User: The surface this nanobody covers is a helical stretch, with neighbouring strands and loops, on a DUF4242 domain-containing protein from Actinomycetes.

Target: MSLYLYELVPTEGRAEAAIKAFGDAVVAAGGELIESQVTTGGTRVFAIAEFDACRPAQLESASLDVAEIVGPNEVRLVGAELDQIKATRPEAGYLVEWDIPDTIDMETYLARKKANSPKYADVPEVSFLRTYVREDMDKCLCFYNAPDEAAVVRAREVVSTPIDRLHSLEG

Starting nanobody: QLQLVESGGGLVQAGGSLRLSCTASGSASAMGWFRQGPGKEREFVAVIYRSGGRTYYVDSVKGRFTISRDNAKNTLYLQMNSLKSEDTAVYYCAASRREENWGNAYWGKGTRVTVSS

Backbone model:
Amino acid sequence: MSLYLYELVPTEGRAEAAIKAFGDAVVAAGGELIESQVTTGGTRVFAIAEFDACRPAQLESASLDVAEIVGPNEVRLVGAELDQIKATRPEAGYLVEWDIPDTIDMETYLARKKANSPKYADVPEVSFLRTYVREDMDKCLCFYNAPDEAAVVRAREVVSTPIDRLHSLEG
Amino acid sequence: QLQLVESGGGLVQAGGSLRLSCTASGSASAMGWFRQGPGKEREFVAVIYRSGGRTYYVDSVKGRFTISRDNAKNTLYLQMNSLKSEDTAVYYCAASRREENWGNAYWGKGTRVTVSS
Repeated sequence: MSLYLYELVPTEGRAEAAIKAFGDAVVAAGGELIESQVTTGGTRVFAIAEFDACRPAQLESASLDVAEIVGPNEVRLVGAELDQIKATRPEAGYLVEWDIPDTIDMETYLARKKANSPKYADVPEVSFLRTYVREDMDKCLCFYNAPDEAAVVRAREVVSTPIDRLHSLEG
Repeated sequence: QLQLVESGGGLVQAGGSLRLSCTASGSASAMGWFRQGPGKEREFVAVIYRSGGRTYYVDSVKGRFTISRDNAKNTLYLQMNSLKSEDTAVYYCAASRREENWGNAYWGKGTRVTVSS
């Protein structure tokens, strides 16, 4: 079993319909929807699905009635346990994307994360929840709870990790 | 609740050594040392992870400080060599049950280290 990231650009006002259609398509293809996160305003959906390794569903935007679909892209869960995510379905308030430089491989990425994560202790108002990192090292997705966006920015500065895109998420 | 108790602080001459200890009431996936010097914000010093025993240090202490743990005694150590006046601080033991969730870390009360020139 492996995890795959899909990103959907819903038609305006239709994020809920897009998520349902996506979830149905995942199940029909023999997979499991792990989580979906909608950016404020319903402009983008980040979804994680579990499939047998090398067998993720190939989905077309026309089939889901969305403007765009990106994926499947295999990801690795870091900083949380998959069984806990399935059991608790924990909410996240913010998502940070970092486009990982070509000079960083997975081993280096994981080592950086272990070296810097203790520094989150100095930003106790921010809770780091979990990361999905693409196995091709294109980017990572880091989820947080925080009182506001400024707190997330401070947390990223403290752990010396860039922000390429910062999204507030709808519950 | 995870309780952490530090010991081993004191007054030492520059160039000297001290060994700090921290006894935990239970196990943690990661344990580390932080310090707060006079008029400064608390800063990270060193961490050791249970998985693989990997260690990481702030640059200013690399080569001088060594973090270690004794899992049978639930005890964390910091060997501090070649001490400098800038190492003067209250040293705090910290532990995290999840390797990357330090925002919910457990903290000891601290042990004072004073390095005289």

How should I read the comparisons?

Model: Every structure and every shift in binding here is computed, not measured. Each round is compared with the template, the best design so far. Numbering runs sequentially along each chain, without an antibody scheme.

User: In what direction, if any, would changing the binder's arginine 54 to serine move binding?

Model: Upward, by prediction, so this becomes the template. The arginine has no steady target contact, while the serine grazes target Lys114. Binder Glu99 loses its salt bridge to that lysine, so the contacts alone don't explain the gain. Removing a positive charge near the lysine may help.

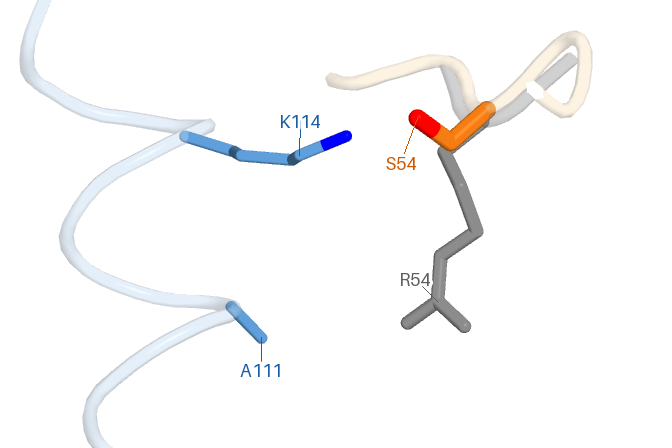
Arginine 54 to serine, with the old side chain gray, the new one orange, and target Ala111 and Lys114 blue. These views use one predicted model apiece and draw its polar contacts as dashes; the text follows the consensus of the predictions, so the two can differ.

User: Is the interaction likely to be reinforced by serine 51 to aspartate?

Model: No, it is predicted to stay much as it is, and the template keeps serine. A glancing contact with target Lys114 becomes a salt bridge, whose benefit may be cancelled by the cost of pulling water off the charges.

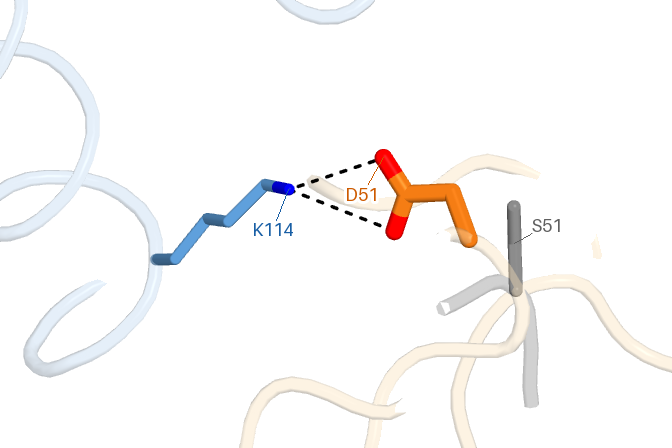
Serine 51 to aspartate, beside target Lys114.

User: How does a variant with arginine 98 to asparagine and tryptophan 102 to phenylalanine fare?

Model: It is predicted to fare worse, so neither is kept. The tryptophan lies against target Ser117, Pro118, Tyr120 and Ala121, while the smaller ring retains only Pro118. Binder position 98 stays peripheral. Binder Glu100 loses its salt bridge to target Lys113 and some packing, although binder Glu99 pairs with target Lys114 and binder Asn101 engages target Gly79. Neither change can be blamed alone.

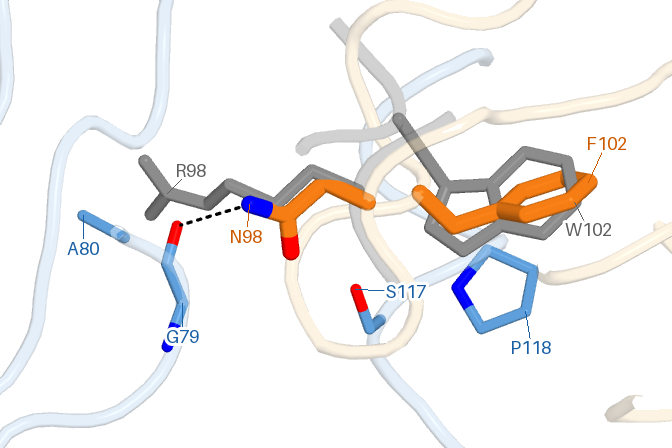
Tryptophan 102 to phenylalanine and arginine 98 to asparagine, with the old binder laid onto the new pose near target Gly79, Ala80, Ser117 and Pro118.

User: Does serine 51 to tyrosine, with glutamate 100 to alanine, damage the interface?

Model: Yes, predicted binding suffers, and the template stands. The glutamate pairs with target Lys113 and rests against Gly79, Ser117 and Phe128. The variant sits differently, with its tyrosine against target Val27 and its alanine against target Ala87, bonded backbone to backbone with target Arg89. Either lost anchoring or added bulk could drive that move.

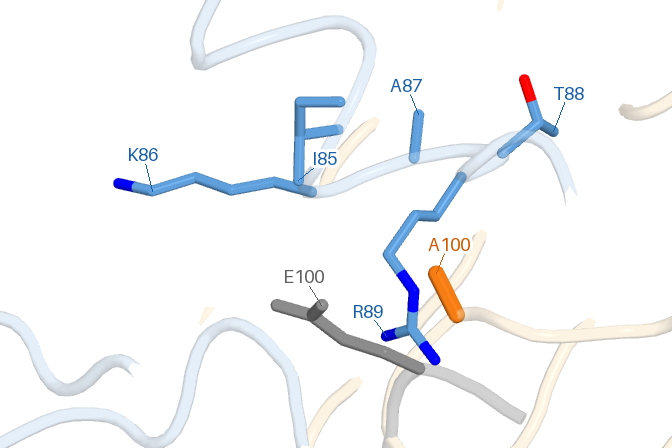
Glutamate 100 to alanine, with the old binder laid onto the new pose near target Ile85 through Arg89.

User: Describe the change in predicted affinity from glycine 52 to aspartate.

Model: Predicted affinity rises, and the aspartate joins the template. Glycine makes no lasting contact, whereas aspartate forms a salt bridge with target Lys114. The same pairing brings no gain from binder position 51, so the placement of the charge seems to matter.

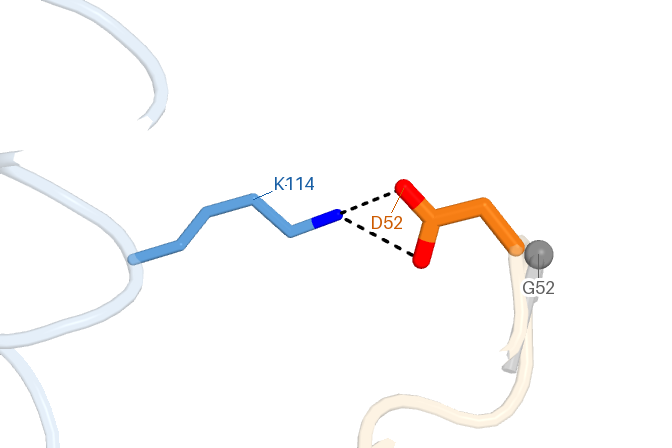
Glycine 52 to aspartate, beside target Lys114.

User: What happens to binding if we go with tryptophan 102 to phenylalanine alone?

Model: Very little in the prediction, so tryptophan stays. Phenylalanine holds target Pro118 and Ala121 but gives up Ser117 and Tyr120. New hydrogen bonds may compensate, from binder Arg98 to the target backbone at Gly79 and Leu129, and from binder Glu100's backbone to target Ser117. On this template, the smaller ring is tolerated.

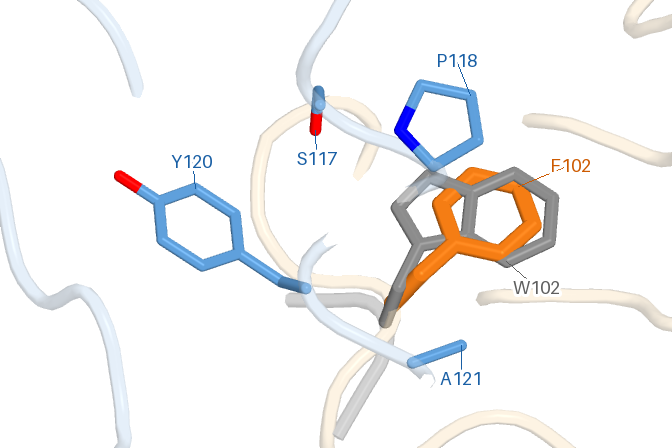
Tryptophan 102 to phenylalanine, with target Ser117, Pro118, Tyr120 and Ala121.

User: Which way, if any, would tyrosine 56 to tryptophan plus glutamate 100 to tyrosine move binding?

Model: Upward, as modelled, and both enter the template. Either ring at binder position 56 covers target Ala111, Lys114 and Ala115. At 100, tyrosine trades the glutamate's salt bridge for packing against target Val78, Leu110, Lys113 and Lys114, and its backbone bonds to Ser117. Lysines have long hydrocarbon stems, which plausibly suit an aromatic neighbour. Binder Asn101 and Phe44 gain hydrogen bonds to target Gly79 and Asp122 respectively, while binder Trp102 leaves target Tyr120 and Ala121.

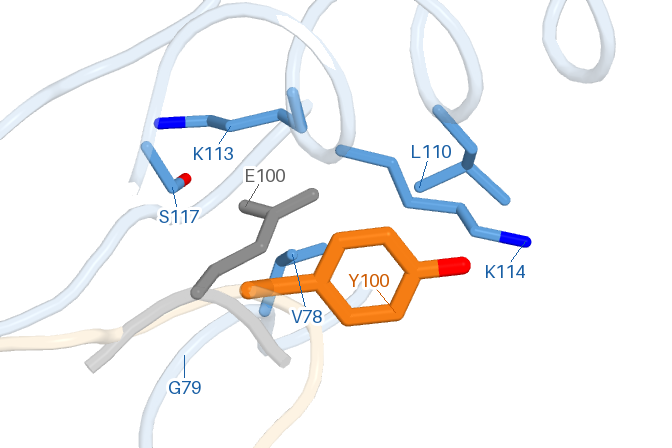
Glutamate 100 to tyrosine, with the old binder laid onto the new pose near target Val78, Leu110, Lys113 and Lys114.

User: Is tyrosine 100 to phenylalanine likely to reinforce the interaction?

Model: No, it is expected to undermine it, so tyrosine remains. Without the hydroxyl, the ring leaves target Leu110 and meets Gly79, Ser117 and Phe128. The hydrogen bonds to target Ser117, Gly79 and Asp122 disappear, which in this setting may outweigh binder Trp102 regaining target Tyr120 and Ala121.

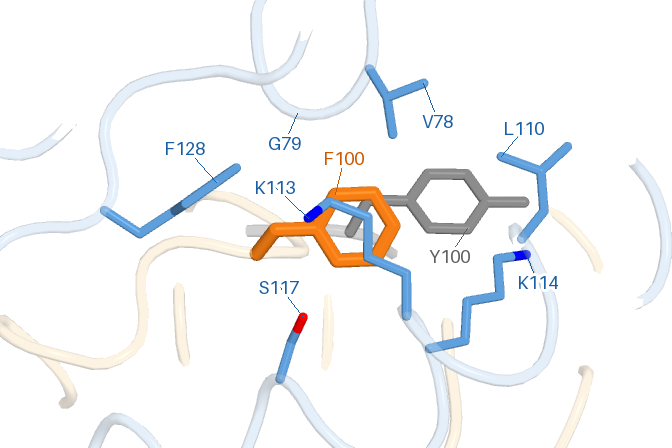
Tyrosine 100 to phenylalanine, among target Val78, Gly79, Leu110, Ser117 and Phe128.

User: How does the binder fare with tryptophan 56 to arginine, glutamate 99 to aspartate, tyrosine 100 to phenylalanine and asparagine 101 to arginine?

Model: Far worse, by prediction, and nothing carries forward. No reliable placement emerges, so new contacts can't be read. The template's Asn101 bonds to the target backbone at Gly79, Phe128 and Leu129. Arginine might disrupt that fit, and at binder position 56 it might repel target Lys114, but the causes can't be separated.

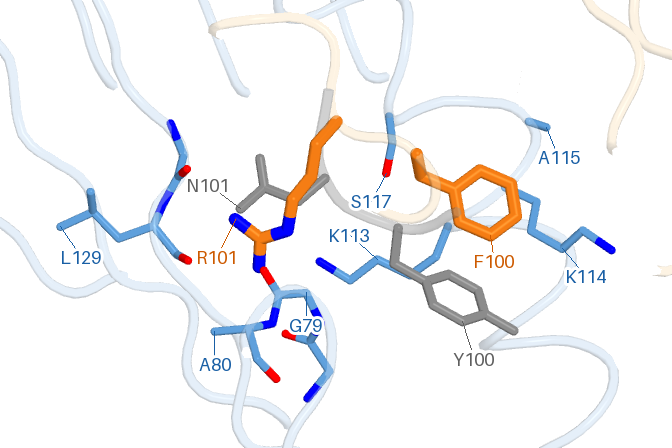
Tyrosine 100 to phenylalanine and asparagine 101 to arginine, laid onto the template's pose near target Gly79, Lys114, Phe128 and Leu129.

User: Can you tell me whether tryptophan 56 to tyrosine damages the interface?

Model: No, predicted binding holds, and the template keeps tryptophan. Tyrosine loses target Ala111 but still covers Lys114 and Ala115. This suggests that the earlier paired gain comes mostly from binder position 100.

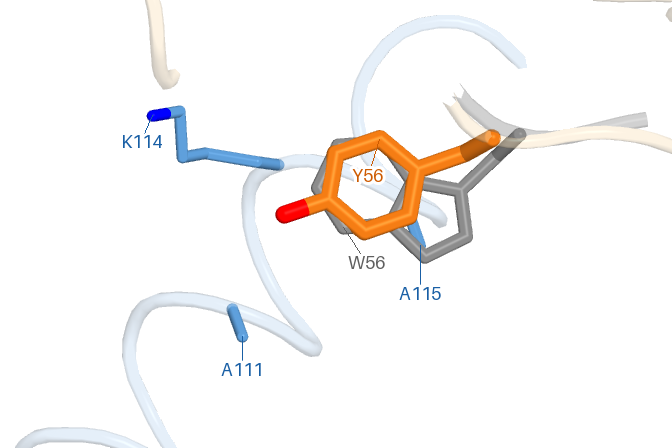
Tryptophan 56 to tyrosine, with target Ala111, Lys114 and Ala115.

User: Describe what tyrosine 49 to tryptophan does to predicted affinity.

Model: Predicted affinity falls steeply, and the change is dropped. The tyrosine leans on target Lys114 and hydrogen bonds to its backbone. With tryptophan, the binder can't be placed with confidence, perhaps because the larger ring has no room against the helix.

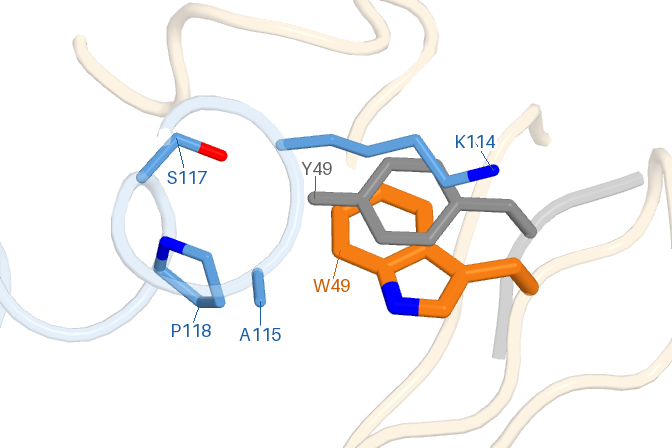
Tyrosine 49 to tryptophan, near target Lys114, Ala115, Ser117 and Pro118.

User: What happens if we go with serine 51 to aspartate on this template?

Model: Computed binding is roughly unchanged, so serine stays. A light touch on target Lys114 again becomes a salt bridge, while binder Trp56 loses its packing on that lysine. With binder Asp52 already present, another acid may have little to add.

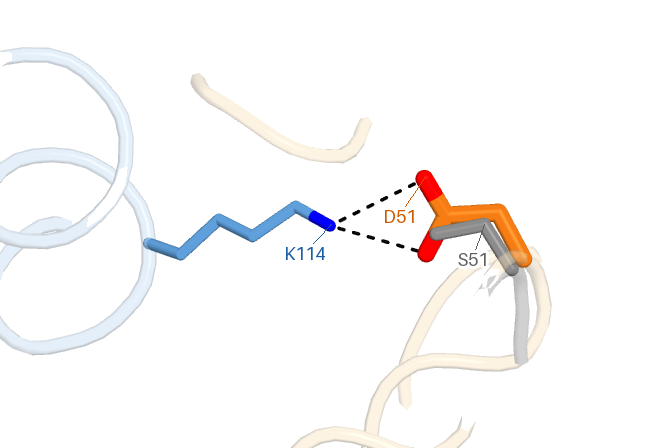
Serine 51 to aspartate, next to target Lys114.

User: In what direction, if any, does binding move with tyrosine 49 to phenylalanine, tryptophan 56 to tyrosine, tyrosine 100 to glutamate and tryptophan 102 to phenylalanine?

Model: Sharply downward in the prediction, leaving the template as it is. There is no dependable pose to inspect. The changes remove the hydroxyl that bonds to target Lys114 and the ring that reaches target Val78 and Leu110. Those at binder positions 56 and 102 are tolerated singly, but losses may compound.

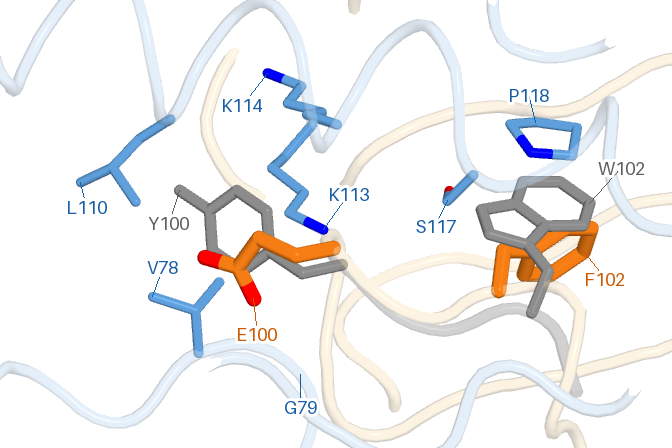
Tyrosine 100 to glutamate and tryptophan 102 to phenylalanine, near target Val78, Leu110, Lys113 and Pro118.

User: Is the interaction likely to be reinforced by tyrosine 49 to phenylalanine, arginine 98 to valine, tyrosine 100 to phenylalanine and asparagine 101 to aspartate?

Model: Yes, it is predicted to strengthen, and this becomes the template. Binder Phe49 still rests on target Lys114, without the hydrogen bond, and binder Val98 only brushes target Gly79, as arginine does. Binder Phe100 shifts from target Leu110 toward Gly79 and Phe128. Binder Asp101 gives up target Gly79 and Leu129, keeps Phe128 and adds Ser127, which also bonds to binder Asn104. Binder Trp102 recovers target Tyr120 and Ala121, while binder Phe44 loses target Lys119 and Asp122.

Phenylalanine at 100 does worse alone, so its value apparently depends on its neighbours, and no single change earns the credit.

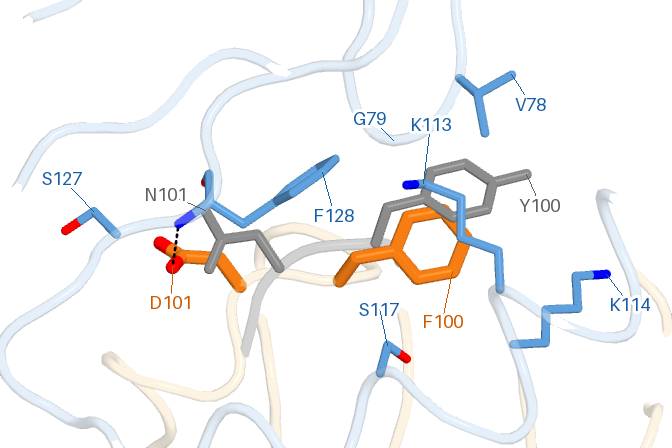
Tyrosine 100 to phenylalanine and asparagine 101 to aspartate, with the old binder laid onto the new pose near target Gly79, Ser127 and Phe128.

User: How does glycine 103 to phenylalanine fare against the template?

Model: It is predicted to fare far worse, so glycine stays. The glycine skims target Tyr120, Ala121, Val123, Pro124 and Val126. The ring settles against target Pro124, Val126 and Ser127, but binder Asp101 loses its hold on target Ser127 and Phe128. The added bulk probably pries the binder's loop away from that strand.

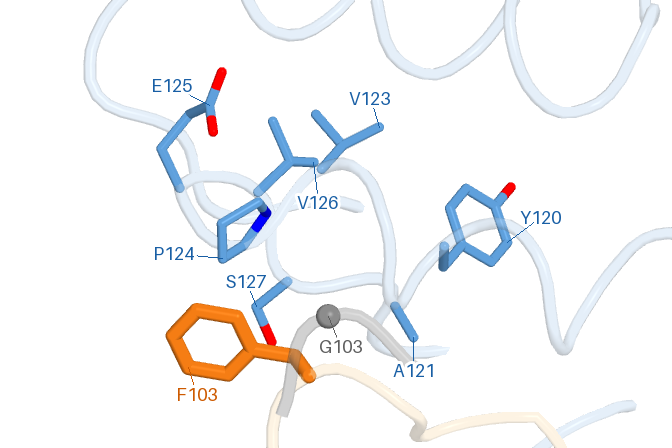
Glycine 103 to phenylalanine, near target Pro124, Val126 and Ser127.

User: Which design ranks best overall, and what does this target want?

Model: The current template, predicted to bind far better than the start: QLQLVESGGGLVQAGGSLRLSCTASGSASAMGWFRQGPGKEREFVAVIFRSDGSTWYVDSVKGRFTISRDNAKNTLYLQMNSLKSEDTAVYYCAASRVEFDWGNAYWGKGTRVTVSS

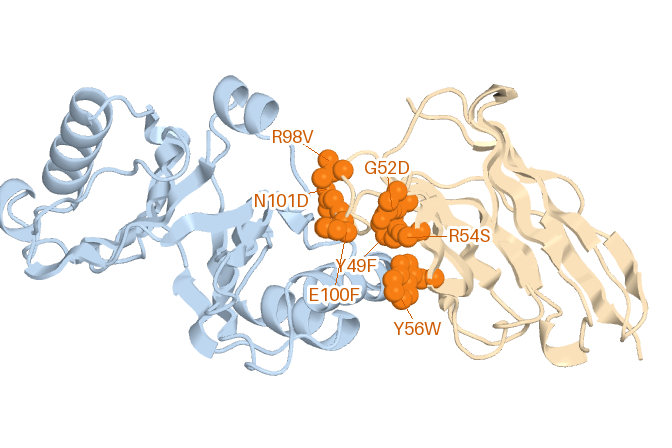
The whole final complex, with the target pale blue, the binder pale orange and side chains that differ from the start as orange spheres.

The predictions favor surrounding target Lys114 with aromatic rings at binder positions 49, 56 and 100, plus an acid at 52 and serine over arginine at 54. Tyrosine or tryptophan serves at 56. Phenylalanines at 49 and 100 come out ahead together with binder Val98 and Asp101, whereas tyrosine leads at 100 when compared alone.

In the best model, binder Phe34, Phe44, Val47, Trp102 and Trp107 form a hydrophobic cover over target Pro118 and Ala121, while the binder's polar Asp101 and Asn104 hold the target strand at Ser127 and Phe128. The predictions argue against tryptophan at binder position 49, bulk at 103 and trimming several aromatic contacts at once, and they give no reward for an extra acid at 51.